# Pairing a minibinder with a strand of a Bacteroidales transposase

An exposed β-strand offers backbone hydrogen bonds to any partner that lines up beside it, but the partner's side chains must also suit their new neighbours. On this transposase from Bacteroidales, those neighbours mix charged, polar and aromatic groups within a short stretch. All structures and binding outcomes here are computed, not measured.

Target sequence: MLSINGLHNFYYLPELHDMRCKAQRICEIIRGRYHRDPLNGDVYMFMSKDQRKVHMIHYERNAYYLHEKSFIKGYKFMKIERKNDVTVYKIDWKDLVTILETPVITSIRI

Starting binder: GIRIYKNKIEISRPLELIELFLDFEKGMADLEVSQLNENGEVLERDSVYSKMDFVVNMFKQFL

A model of the two together, with the target as the first chain:
Amino acid sequence: MLSINGLHNFYYLPELHDMRCKAQRICEIIRGRYHRDPLNGDVYMFMSKDQRKVHMIHYERNAYYLHEKSFIKGYKFMKIERKNDVTVYKIDWKDLVTILETPVITSIRI
Amino acid sequence: GIRIYKNKIEISRPLELIELFLDFEKGMADLEVSQLNENGEVLERDSVYSKMDFVVNMFKQFL
């Protein structure tokens, strides 16, 4: 279970969309591309291009934790429009809750 | 049900799939816990990748 009220920061990685990446590869990207320490307990979030899946990774007590959330069919996550350099975006907890808990309808039948 | 493979142990439940992957060469393990809907689609998945003894102890909580 992921706690969102911890002492650590949440960051969004705007250019990582490959949901097949596992802990080792994600940590290489965090360290190499974003110049941050993946081992300090901060949580890194990234989203598939089709906005159907969100991954969140953190490191605690010699373990990498990778969380995946998907909405049921017919719903997706909202688009995150934090442009357009390669920097990591800090997410406050209110925005994090909004992103994770507010599905967007992919279609409506009238 | 429980299935045992050379490098994997799997627990299948109606709405949950627990998978333990073992890498004896590196001494590491990957524990994946998936929550499923009625169609077998993954709604949420959690994984832990760490040293084998630590991850195996976590896996035992599902037995």

The binder's fifth strand runs antiparallel to the target, with Leu43, Arg45, Ser47 and Tyr49 making backbone hydrogen bonds to target Ser70, Glu68, Leu66 and Tyr64, respectively. Salt bridges join binder Glu32 to target Lys22 and binder Arg45 to target Glu68. Each variant is built from and compared with the reference, the best design so far, initially the starting binder.

## The paired strand and its neighbour

Predicted affinity after E32N, E44P and V48F stands far below that of the reference. Originally, binder Glu32 pairs with target Lys22, Glu44 grazes target Glu68 and Lys69, and Val48 rests against target Tyr65. The variant cannot be placed reliably, so its contacts are unknown. Lost charge, a proline within the strand and a bulky ring could each contribute.

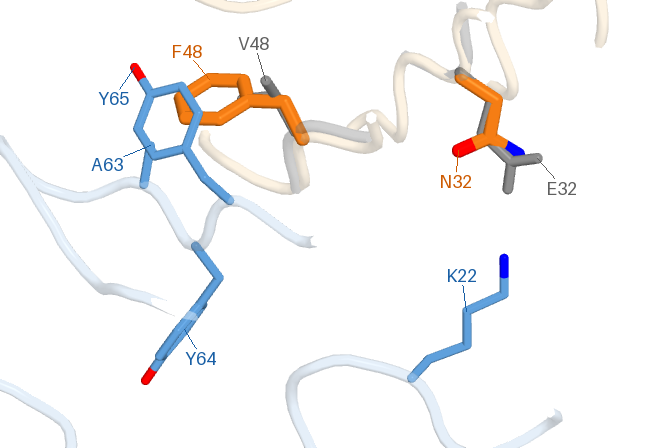
V48F and E32N, overlaid on the reference pose near target Lys22 and Tyr65, with old side chains gray, new ones orange and target residues blue. The close-ups each come from a single predicted structure, whose polar contacts are dashed; the text follows the consensus of the predictions, so the two can differ.

Following F24Y, R45K and Y49F, the binder is predicted to bind far more weakly. In the reference, binder Phe24 lies in a loop without persistent target contact, while Arg45 and Tyr49 pair with target Glu68 and Tyr64. Each substitution looks conservative, yet together they leave no trustworthy binding geometry, and this variant cannot apportion the blame.

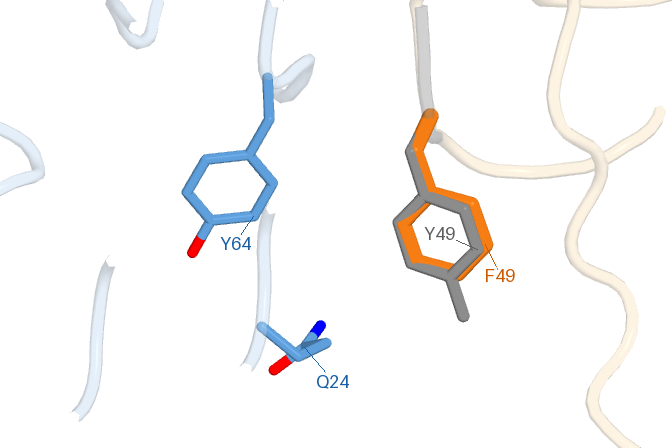
Y49F, overlaid on the reference pose, with target Gln24 and Tyr64.

Per the model, E44N probably boosts affinity. Binder Asn44 only brushes target Glu68 and Lys69, as the glutamate does, and binder Arg45 loses its packing against Glu68 while keeping the salt bridge. No new contact explains the gain, though removing a negative charge near Glu68 may ease repulsion. This variant becomes the reference.

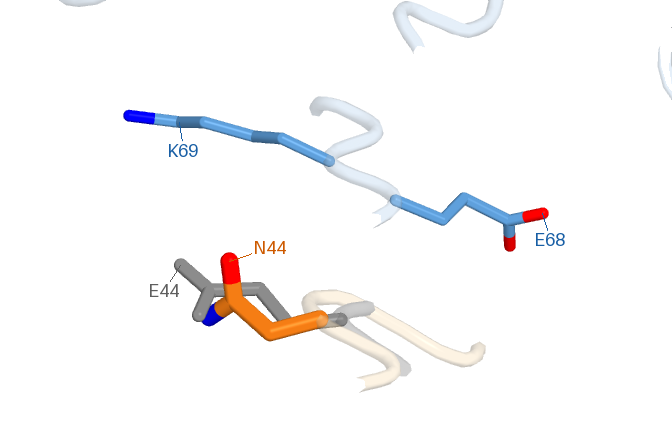
E44N beside target Glu68 and Lys69.

With L43M, predicted binding holds about steady. Both residues make the backbone hydrogen bond to target Ser70 and lie against target Ile72, and methionine also reaches target Phe71. The extra contact brings no clear benefit, perhaps because ordering a more flexible side chain has a cost. Leu43 stays.

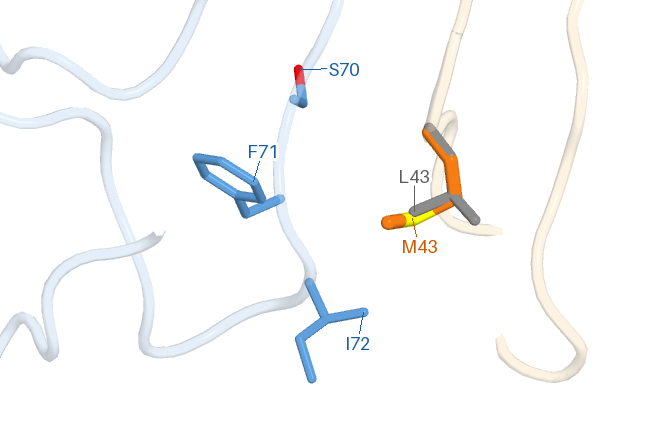
L43M with target Ser70, Phe71 and Ile72.

Computed affinity after D30P falls far below that of the reference. Asp30, on the binder's fourth strand, has only glancing contact with target Lys22, and proline has no lasting target contact. Binder Tyr49 even gains packing against target Leu66, so the contacts explain little. Proline lacks an amide hydrogen and may distort the sheet that supports the pairing strand.

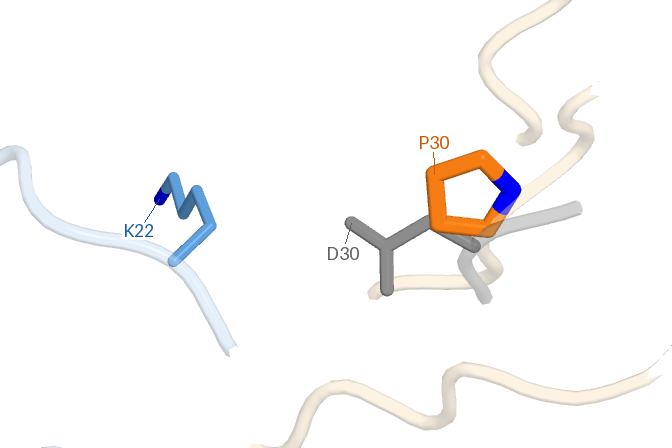
D30P near target Lys22.

## Opposite target Glu68 and Tyr64

Following R45H, the modelled binder holds the target far more weakly. Histidine keeps the backbone hydrogen bond to target Glu68 and packs against that residue, but the salt bridge disappears. Added packing of binder Phe54 against target Ala63 does not compensate. A shorter, mostly neutral side chain plausibly suits this acidic neighbour less well.

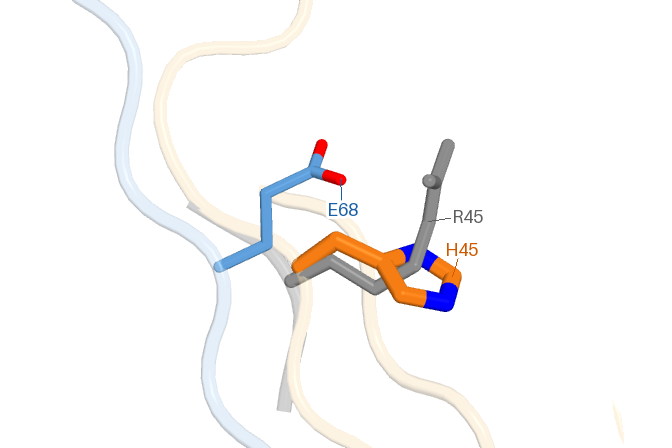
R45H opposite target Glu68.

According to the model, Y49F probably raises affinity. Binder Phe49 preserves both the backbone hydrogen bond and the packing with target Tyr64, and now also lies against target Gln24. Without the hydroxyl, the ring may settle more easily between these residues. The edit is carried forward alongside E44N, so a member of an unfavorable combination can still help when made separately.

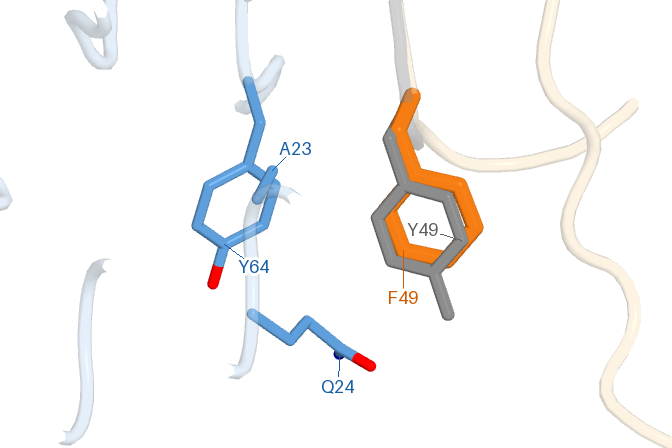
Y49F with target Ala23, Gln24 and Tyr64.

With R45K alone, predicted binding worsens sharply. Binder Arg45 engages target Glu68 through both backbone and side chain, whereas the lysine variant has no dependable docked arrangement to inspect. Positive charge alone seems insufficient in this background, and the same edit may have contributed to the loss seen when it accompanied F24Y and Y49F.

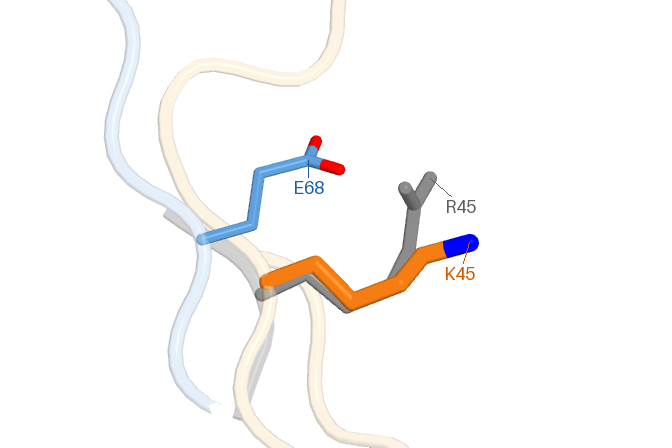
R45K, overlaid on the reference pose, with target Glu68.

## The strand and its flanking loop and helix

Predicted affinity after E41D, N44Q and F54L stands above that of the reference. In the binder's loop, Asp41 gives up the faint contact of Glu41 with target Ile72 and Lys73. Gln44 still skims target Glu68 and Lys69 and now also target Met1. In the binder's helix, Leu54 trades the phenylalanine's packing against target Ala63 for light contact with target Arg61 and Asn62. These contacts offer no obvious explanation, and this variant singles out no edit. All three enter the reference.

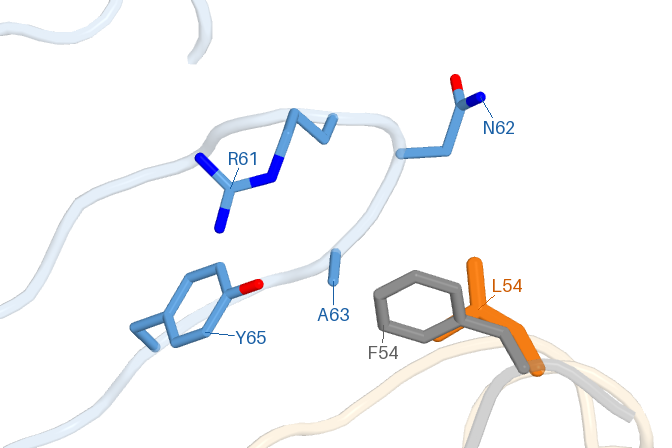
F54L near target Arg61, Asn62, Ala63 and Tyr65.

Following R45K on this new reference, the binder is expected to bind about as strongly as before. Lysine retains the backbone hydrogen bond to target Glu68 but loses the salt bridge, which is therefore not always essential. The edits at binder positions 41, 44 and 54 apparently make a previously costly substitution tolerable, though the contacts do not show how. Arg45 is retained.

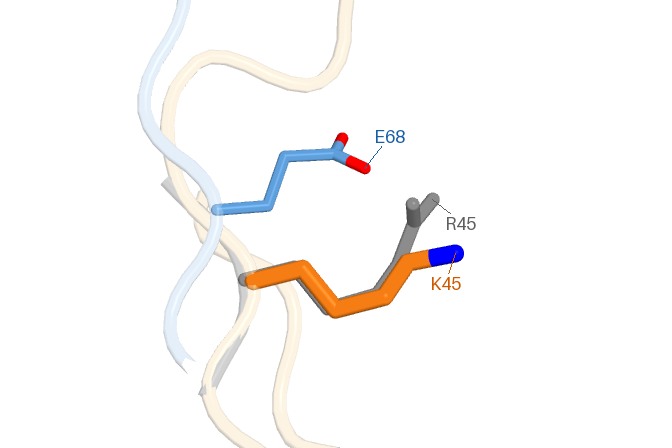
R45K opposite target Glu68.

Per the model, V42F probably lowers affinity. Valine and phenylalanine at this binder loop position both make only marginal contact with target Ser70, so the contacts leave the loss unexplained. The larger ring may add exposed hydrophobic surface or alter the loop leading into the strand.

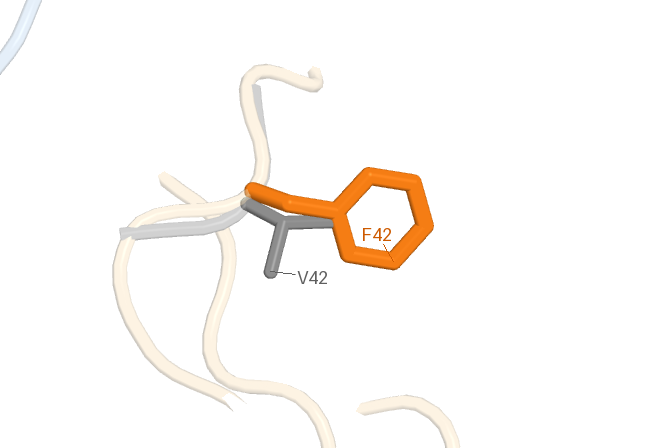
V42F, with no target residue close enough to be drawn.

With S50R, computed binding worsens greatly. Binder Ser50, at the end of the pairing strand, hydrogen-bonds to the backbone of target Asn62 and sits against target Ala63. Arginine keeps the packing but loses the bond. A small hydroxyl can probably meet the nearby backbone in a way that a polar group on a long chain cannot.

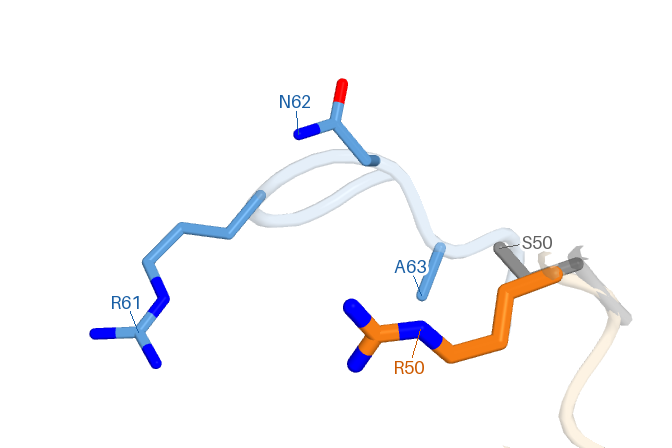
S50R with target Arg61, Asn62 and Ala63.

Modelled affinity after R45N lies below that of the reference. Asparagine keeps the backbone hydrogen bond to target Glu68 and forfeits the salt bridge. Lysine does the same without penalty in this background, so the difference may reflect side-chain length or a looser electrostatic attraction that neutral asparagine cannot supply.

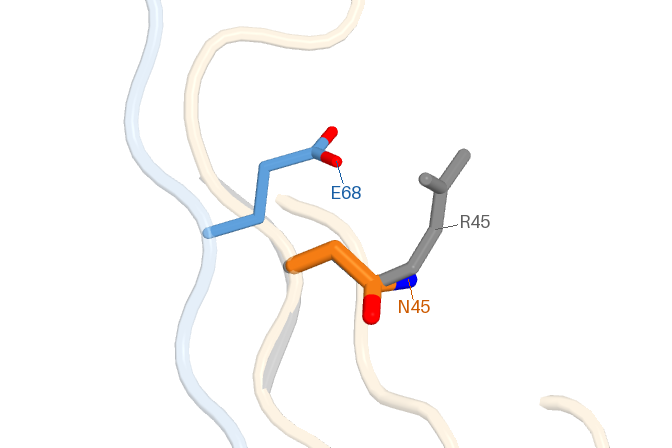
R45N opposite target Glu68.

## Side chains along both faces of the sheet

Following Q44E, F49I and S50Q, the binder is predicted to bind far more weakly. Binder Glu44 returns a negative charge to the vicinity of target Glu68 and no longer reaches target Met1. Ile49 keeps its bond and packing with target Tyr64 but loses target Gln24. Gln50 lies against target Asn62 and Ala63 without serine's hydrogen bond. Any of these changes could contribute, and new packing of binder Ser47 against target Leu66 does not offset them.

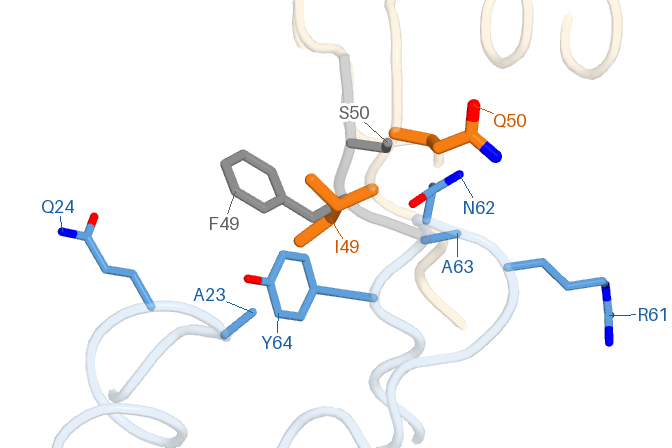
F49I and S50Q with target Gln24, Asn62, Ala63 and Tyr64.

The model suggests that Q44W probably leaves affinity about unchanged. Where glutamine makes only light contacts, tryptophan packs against target Met56, Glu68 and Lys69, and binder Ser47 gains packing with target Leu66. The cost of shielding charged groups from water may cancel the benefit of covering more surface. Gln44 stays.

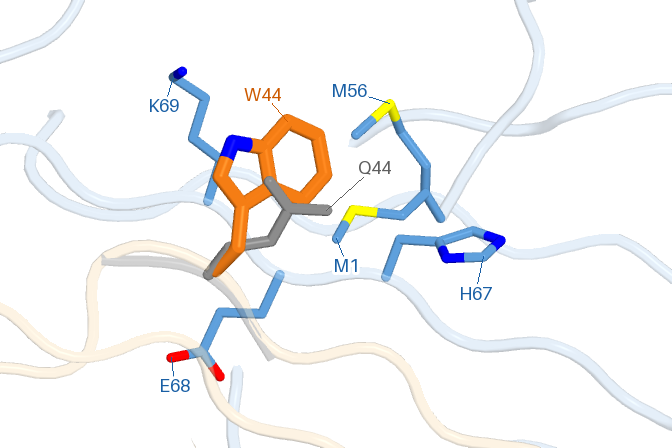
Q44W among target Met1, Met56, His67, Glu68 and Lys69.

With L43F, Q44V and L54F together, predicted binding worsens. Binder Phe43 maintains the backbone bond to target Ser70 but loses leucine's packing against target Ile72. Val44 only grazes target Glu68, while Phe54 recovers its contact with target Ala63. A rigid ring may fit poorly beside Ile72, although the effects of these edits cannot be separated.

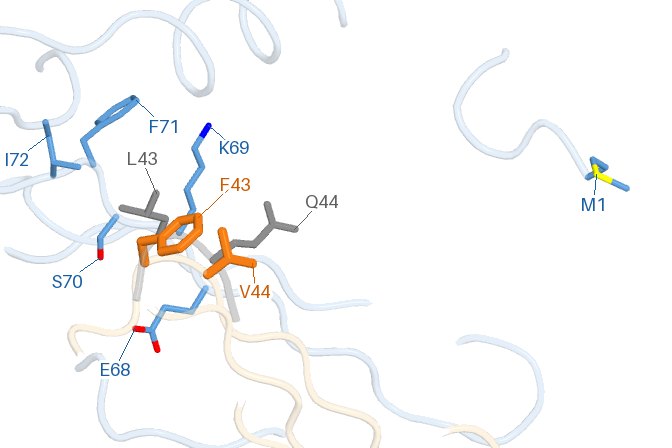
L43F and Q44V with target Glu68, Lys69, Ser70 and Ile72.

Computed affinity after Q44N stands below that of the reference. Asparagine remains loosely in touch with target Glu68 and Lys69 but, being a methylene shorter, no longer reaches target Met1. This reversal isolates part of the earlier E41D, N44Q and F54L combination and supports a contribution from glutamine, though so faint a contact may not be the reason.

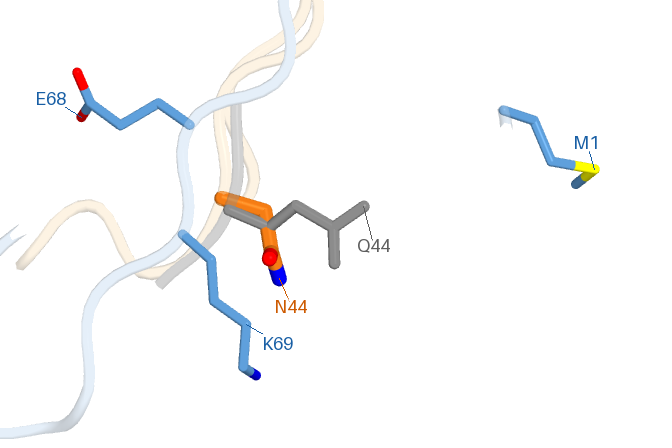
Q44N near target Met1, Glu68 and Lys69.

Following Q44F, V48M and S50Q, the binder is expected to bind more weakly. Binder Phe44 packs against target Lys69, Met48 adds target Ala63 to valine's contact with target Tyr65, and Ser47 gains packing with target Leu66. Gln50 still touches Ala63 but lacks the hydrogen bond to target Asn62. That loss accompanies every replacement of Ser50, making it a reasonable suspect, although S50Q is never tested alone.

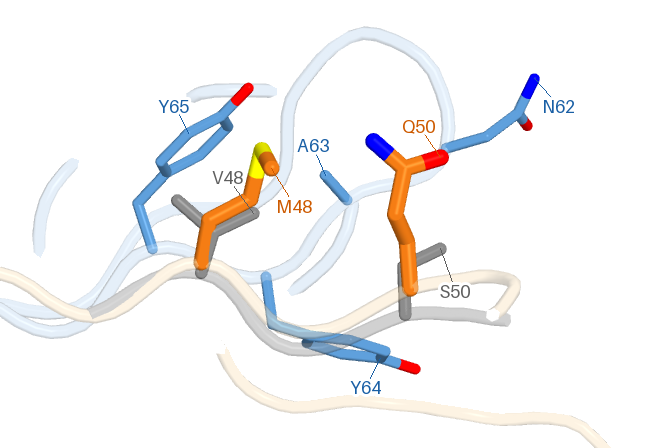
V48M and S50Q with target Asn62, Ala63, Tyr64 and Tyr65.

## The whole interface

The best design overall carries E41D, E44Q, Y49F and F54L relative to the start. Its interface is confidently modelled, and its predicted binding is far stronger than that of the starting binder.

Final binder: GIRIYKNKIEISRPLELIELFLDFEKGMADLEVSQLNENGDVLQRDSVFSKMDLVVNMFKQFL

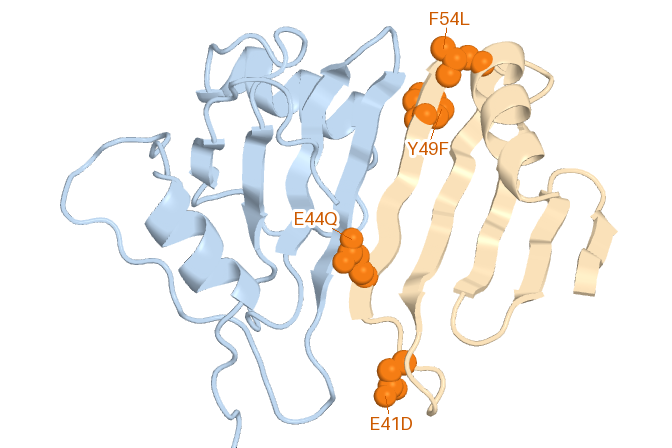
The final complex, with the target pale blue, the binder pale orange and side chains that differ from the start as orange spheres.

The predictions favor a binder strand whose positions 43, 45, 47 and 49 pair with the backbone of target Ser70, Glu68, Leu66 and Tyr64. Along it, they favor leucine or methionine at 43 beside target Ile72, phenylalanine at 49 against target Gln24 and Tyr64, and serine at 50 to bond with the backbone of target Asn62. Arginine is the most dependable choice at 45, with lysine tolerated in only one background. At 44, neutral glutamine does well and tryptophan adds no clear benefit. Binder Glu32, Asp46 and Val48 retain their contacts with target Lys22, His67 and Tyr65, respectively, though none is tested individually.

The predictions argue against proline in the binder's strands, glutamate at 44, histidine or asparagine at 45, long side chains at 50 and phenylalanine at 42. Extra packing alone is a poor guide at this site, where modelled affinity seems to depend more on side chains that fit around an intact strand pairing.